# Mutating a minibinder against a sigma factor-like protein

The target was a sigma factor-like helix-turn-helix DNA-binding protein from Desulfitobacteriaceae.

Target sequence: MLSKDKVIEAMPKCLNEKEKEILSERWGLNNGIPKRIEELKEIYGITIEQLRNIERKIILYMKET

Starting minibinder: PSVIPLEIVEMKKERLSKKVLQYVVEIKVPPVSEKQFEEAKMLATLKAALAVLEEDPNIELKDWDAEGDFEKGVIYVDILAEILEENQ

Structure prediction before any mutation:
Amino acid sequence: MLSKDKVIEAMPKCLNEKEKEILSERWGLNNGIPKRIEELKEIYGITIEQLRNIERKIILYMKET
Amino acid sequence: PSVIPLEIVEMKKERLSKKVLQYVVEIKVPPVSEKQFEEAKMLATLKAALAVLEEDPNIELKDWDAEGDFEKGVIYVDILAEILEENQ
């Protein structure tokens, strides 16, 4: 049931465009190379807690579906 | 294919404090390439998180990390959770 394709399908249903971009970079969904959390903080100006919130949104969405 | 069949073989739960729980979820990974194994870490994290929430629905996931042993075909997902308190 879980697959990379299922994650990609779920993203637009629970994340806005910026959150989708951040998660794609964190999990390497675009090119298979995950970015480090420190790099995401530098690029997007987010905290680790903000990243965890994004990840939590997709986890909770996939729990309900 | 993009589907890697992951199997949870063990879940250990420990209470660290009054409100904090830690889970360590052991996930078996079939023989795959190193690249697919790295992809499996993300899927293992999701699978572990979903299983933890099913086991304890009154928690909030706070932090998580996955460590893999490619040669043994196993991933350990560490999950830190906080027990939700009833608000008044």

Every structure and outcome here comes from prediction rather than measurement.

## L43->F/K47->G/L61->I

Relative to the starting design, the first template, L43->F/K47->G/L61->I made the predicted interaction much weaker. Binder L43, K47 and L61 had rested against target S3, L2 and I59, respectively. The variant could not be placed reliably, and no single mutation could be blamed.

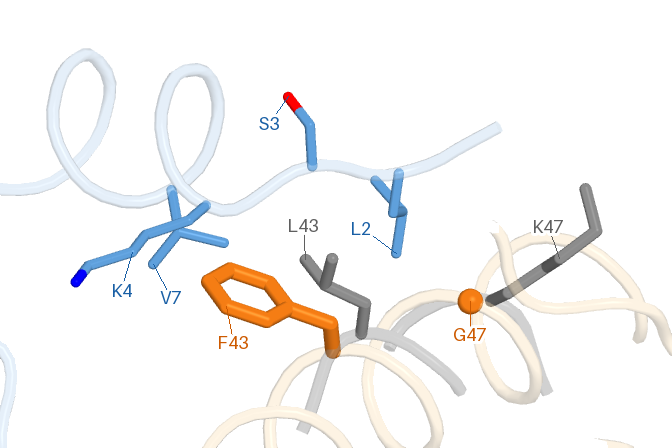
L43->F/K47->G near target L2, S3, K4 and V7, with old side chains gray, new ones orange and target residues blue. Each close-up shows one of several predicted models, with close polar atoms joined by dashes; the text follows the consensus of the predictions, so the two can differ.

## L50->I

With L50->I on the binder, predicted affinity increased greatly, and this variant became the template. Leucine had touched target L2 and K63, whereas isoleucine met M62 and K63. Isoleucine branches closer to the backbone, a shape that probably fitted this target helix better.

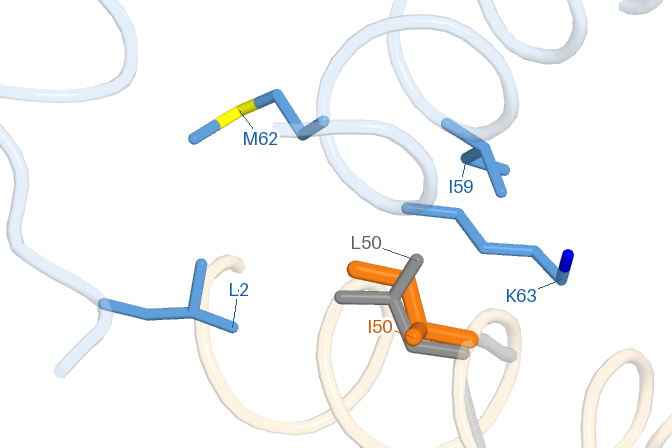
L50->I among target L2, I59, M62 and K63.

## M42->F/L61->W

After M42->F/L61->W, the binder showed a large loss in predicted affinity. Its F42 still met target W27, while W61 kept the backbone hydrogen bond to target R56 and spread across E55, R56 and I59. Binder W64 lost contact with I59, suggesting that the extra bulk disturbed nearby packing.

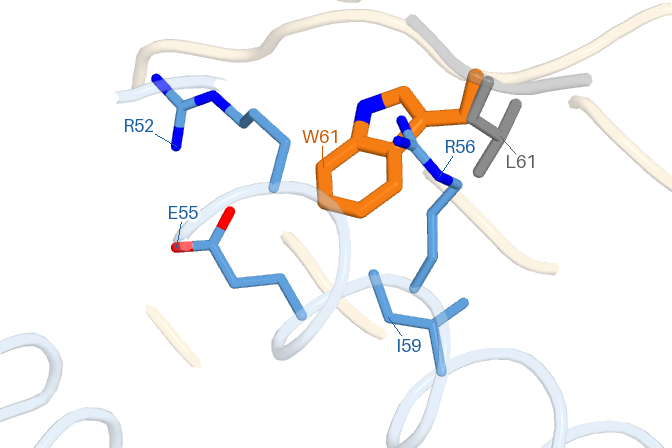
L61->W beside target R52, E55, R56 and I59.

## K47->E/I50->V

K47->E/I50->V made the design bind worse in the prediction. Binder E47 stayed against target L2 and added a hydrogen bond to its backbone, but V50 lost target M62, keeping only K63. Valine may have been too short, although either mutation could have been responsible.

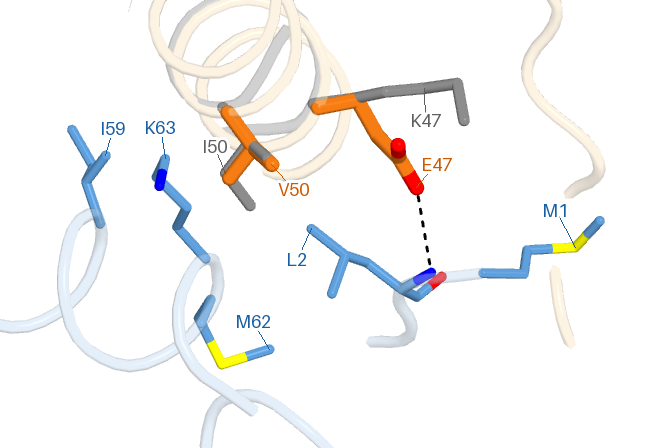
K47->E/I50->V with target M1, L2, I59, M62 and K63.

## M42->L/L43->G

M42->L/L43->G was expected to weaken the complex severely, and no dependable binding arrangement emerged. Binder M42 had covered target W27, and L43 had lain against target L2 and S3. Glycine removes the side chain and tends to destabilize helices, so it plausibly contributed.

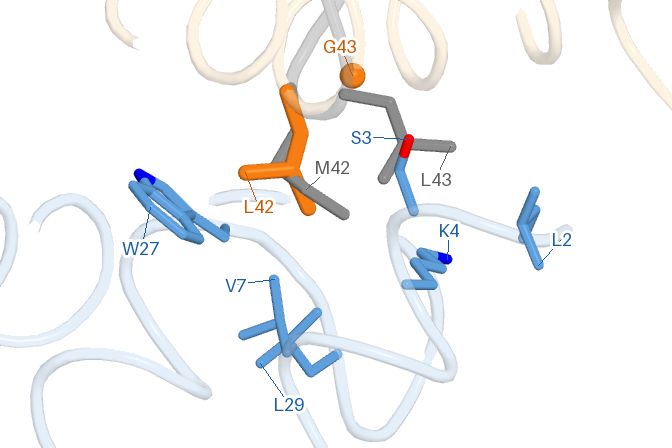
M42->L/L43->G near target L2, S3, K4, V7, W27 and L29.

## D63->W

When D63->W was tried, modelled binding dropped sharply. Binder D63 had formed a salt bridge with target R52. Tryptophan leaned on that arginine but could not pair with its charge, and binder L61 lost contact with target I59. Extra bulk apparently could not replace a polar partner.

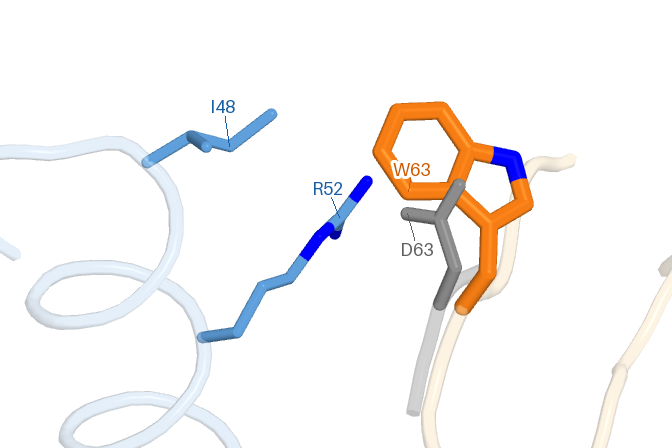
D63->W beside target I48 and R52.

## E39->D/L53->R

Relative to the template, E39->D/L53->R made the computed interaction far weaker, leaving the binder's placement uncertain. Its E39 had touched target K4, and its L53 target K63. Aspartate has less reach, and arginine would bring positive charge near a lysine, so either could have hurt.

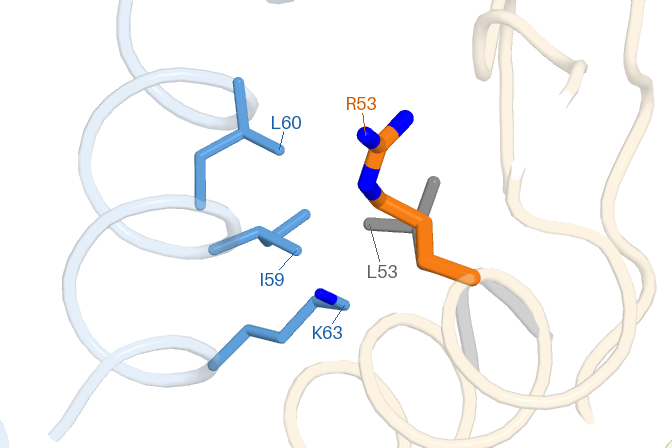
L53->R, laid onto the template's pose, near target I59, L60 and K63.

## K62->T

With K62->T, predicted affinity roughly matched that of the template, which was retained. Both side chains only grazed target R52 and R56, which may explain the indifference. Binder L61 lost its contact with target I59 at no evident cost.

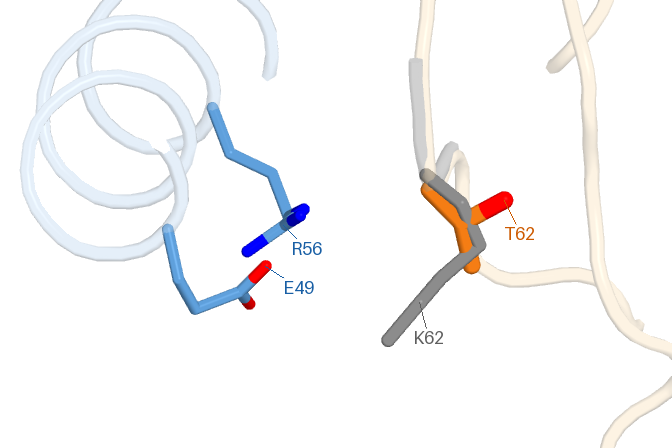
K62->T near target E49 and R56.

## K47->V

After K47->V, the binder showed a loss in predicted affinity. Both residues sat against target L2, so the contacts did not explain the result. Lysine's longer chain, or its greater tendency to form helices, may have mattered.

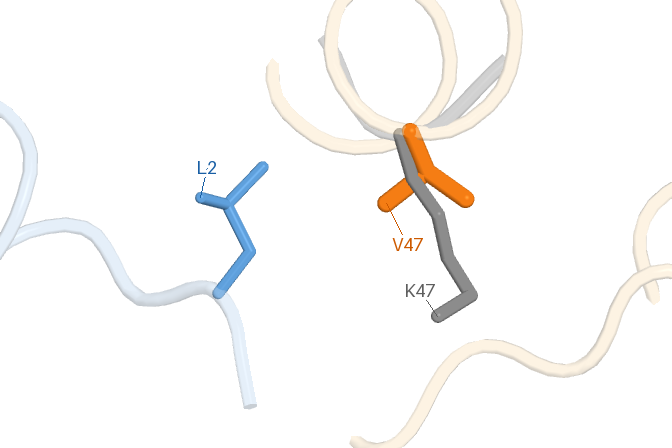
K47->V beside target L2.

## E38->V/E54->N

E38->V/E54->N made the design bind better in the model, and both mutations entered the template. Binder E38 had lacked a stable partner, whereas V38 settled against target P34, a reasonable nonpolar match. Binder position 54 only brushed target K63 before and after. Valine was the likelier contributor, but was not tested alone.

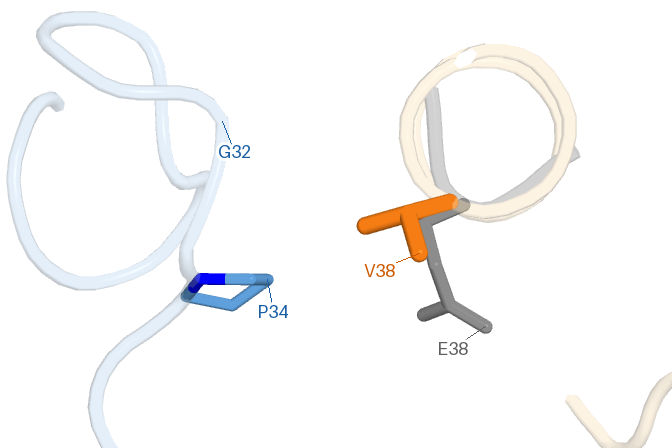
E38->V near target G32 and P34.

## A49->R/N54->D/E85->K

A49->R/N54->D/E85->K was expected to weaken the complex greatly, and gave no trustworthy bound structure. Binder A49 had sat against target I59, while N54 had skimmed target K63 and E85 had no lasting contact. A long, charged arginine may have fitted poorly against I59, though its effect was not isolated.

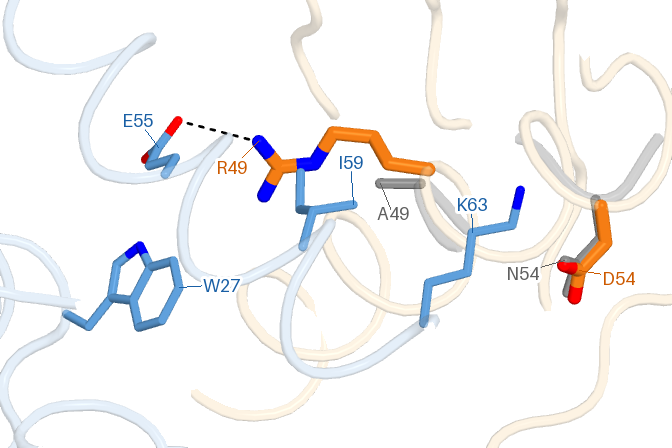
A49->R/N54->D with target W27, E55, I59 and K63.

## A49->N

When A49->N was tried, modelled binding held about steady, and the template stayed. Asparagine kept alanine's contact with target I59, suggesting room for a modest side chain. Elsewhere, binder M42 reached target K4, while binder W64 lost its hydrogen bond to target E55.

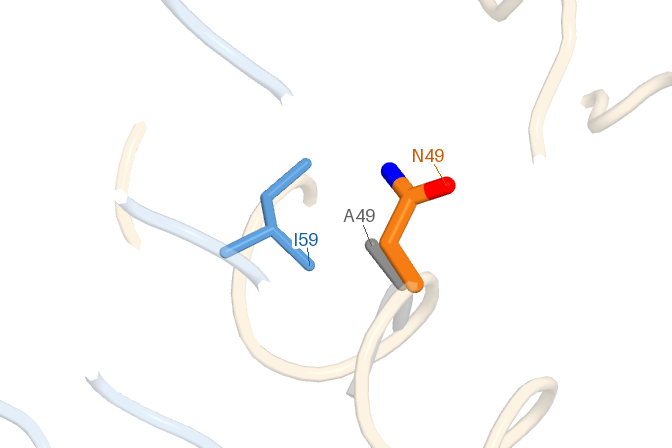
A49->N beside target I59.

## I50->L

Relative to the template, the reversion I50->L made the predicted interaction weaker. Here isoleucine had touched target L2, M62 and K63, whereas leucine met I59 and K63. As with valine, the M62 contact disappeared, supporting the idea that it underlay isoleucine's advantage.

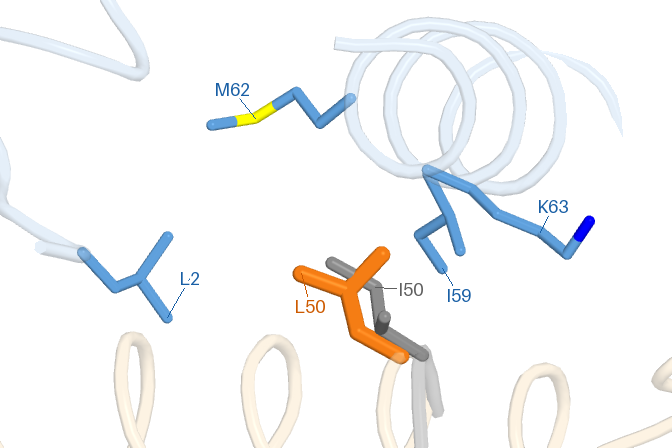
I50->L among target L2, I59, M62 and K63.

## K41->W/A49->N/F70->R

With K41->W/A49->N/F70->R on the binder, predicted affinity increased, and all three mutations joined the template. Binder K41 had made no consistent contact, but W41 lay against target R26, W27 and P34, a surface suited to a broad aromatic ring. Binder M42 also gained target K4 and L29, while binder W64 lost its hydrogen bond to target E55.

Binder N49 stayed on target I59, and position 70 still had no steady partner. Since A49->N alone had been neutral, tryptophan was the likeliest source of the gain, though R70 could not be excluded.

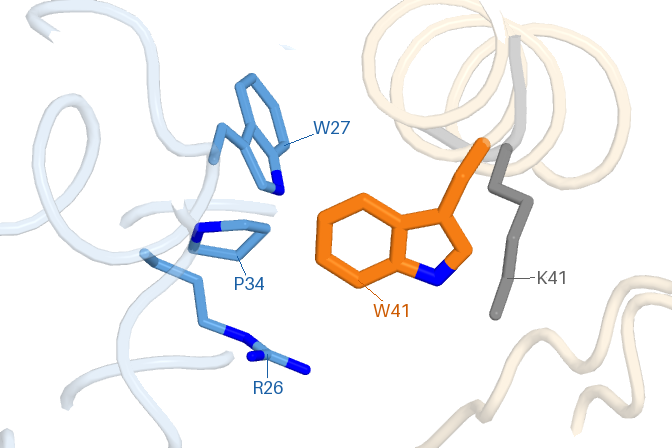
K41->W near target R26, W27 and P34.

## W64->Y

W64->Y made the design bind worse in the prediction. Tyrosine preserved the backbone hydrogen bond to target R52 and added a hydrogen bond to E55, but no longer reached I59. Binder L61 picked up I59, while binder K47 lost target L2. The new polar bond apparently did not make up for the smaller ring.

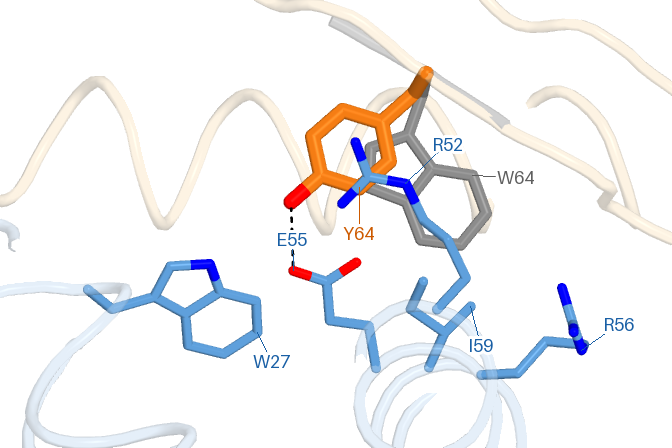
W64->Y with target W27, R52, E55, R56 and I59.

## S2->N/V38->T/D63->N

S2->N/V38->T/D63->N was expected to leave binding essentially unchanged, and was not kept. Binder N2 gave up a faint contact with target S3, and T38 stayed on target P34. Binder N63 replaced the salt bridge to target R52 with a hydrogen bond, suggesting that a neutral polar partner could suffice.

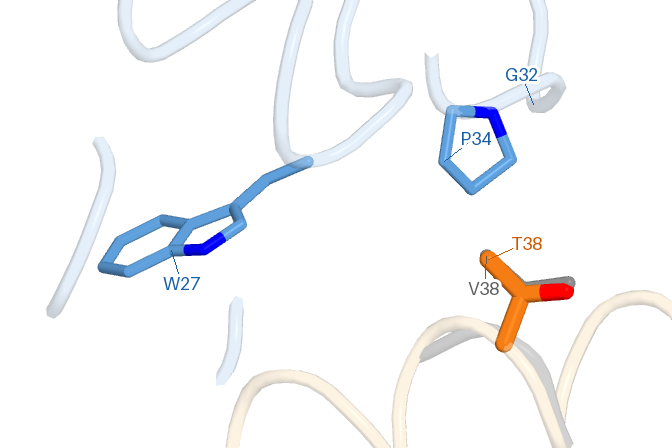
V38->T near target W27, G32 and P34.

## L43->Y/K62->D

L43->Y/K62->D was expected to weaken the complex substantially. Binder Y43 traded target L2 for K4, hydrogen bonding to its backbone. Binder D62 gained a backbone hydrogen bond to target R56, and binder L46 reached target L2 and M62.

However, binder E39 and M42 both lost target K4, and binder W41 lost target W27. Tyrosine may have displaced its neighbours, but its effect could not be separated from aspartate's.

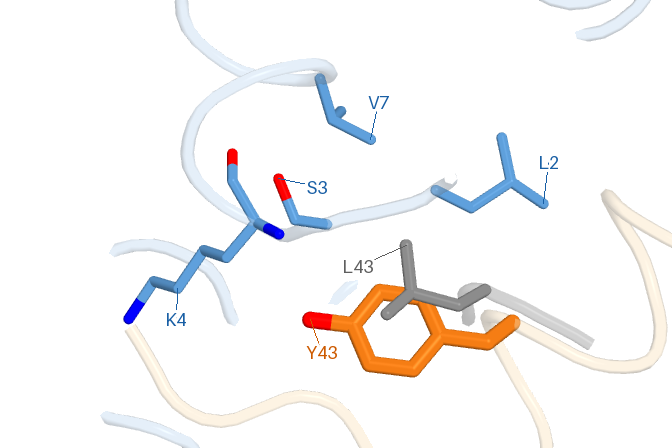
L43->Y beside target L2, S3, K4 and V7.

## S2->T/K62->R

When S2->T/K62->R was tried, modelled binding held roughly level, and the template stayed. Binder T2 made no stable contact. Where K62 had made only glancing contacts, R62 formed a salt bridge with target E49 and a backbone hydrogen bond to target R56. It also approached R56's positive charge, which may have cancelled the benefit.

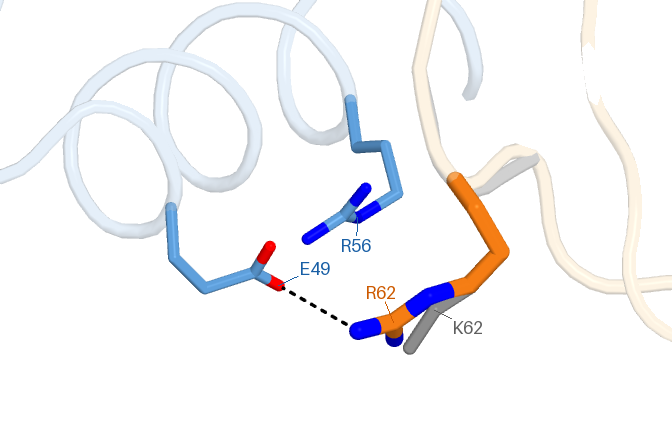
K62->R near target E49 and R56.

## What this target wants from a binder

The best design carried E38->V/K41->W/A49->N/L50->I/E54->N/F70->R. It was predicted to bind far better than the start, with a confidently modelled interface.

Final sequence: PSVIPLEIVEMKKERLSKKVLQYVVEIKVPPVSEKQFVEAWMLATLKANIAVLNEDPNIELKDWDAEGDREKGVIYVDILAEILEENQ

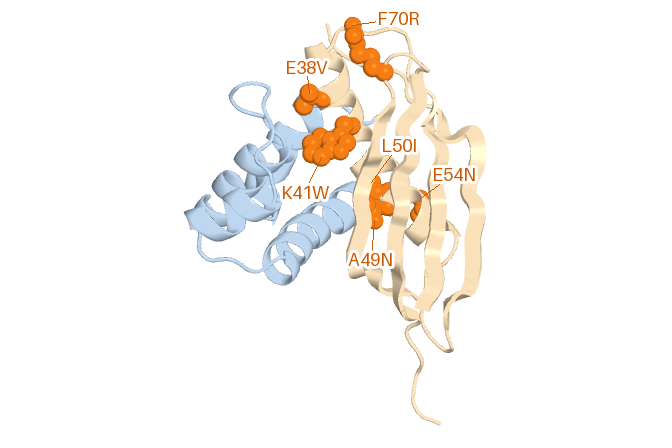
The final complex, with the target pale blue, the binder pale orange and side chains that differ from the start as orange spheres.

The predictions favored a largely nonpolar face on the binder's helix. The clearest preference was isoleucine at 50, against target L2, M62 and K63. An aromatic W41 and a compact V38 extended this face to target P34, although each arrived with other mutations. Binder M42 and L46 covered target W27, L43 and K47 met target L2, and E39 and L53 lay against target K4 and K63, respectively.

On the binder's strand, the predictions favored tryptophan at 64, across target R52, E55 and I59, and a small polar partner for R52 at 63. Binder L61 and W64 also supplied backbone hydrogen bonds to target R56 and R52.

Single mutations argued against leucine at binder position 50, valine at 47, tryptophan at 63 and tyrosine at 64. Combined mutations suggested, less firmly, avoiding aromatics or glycine at 43, arginine at 49 or 53, and extra bulk at 42 or 61. Overall, the predictions favored well-fitted packing over added hydrogen bonds or salt bridges.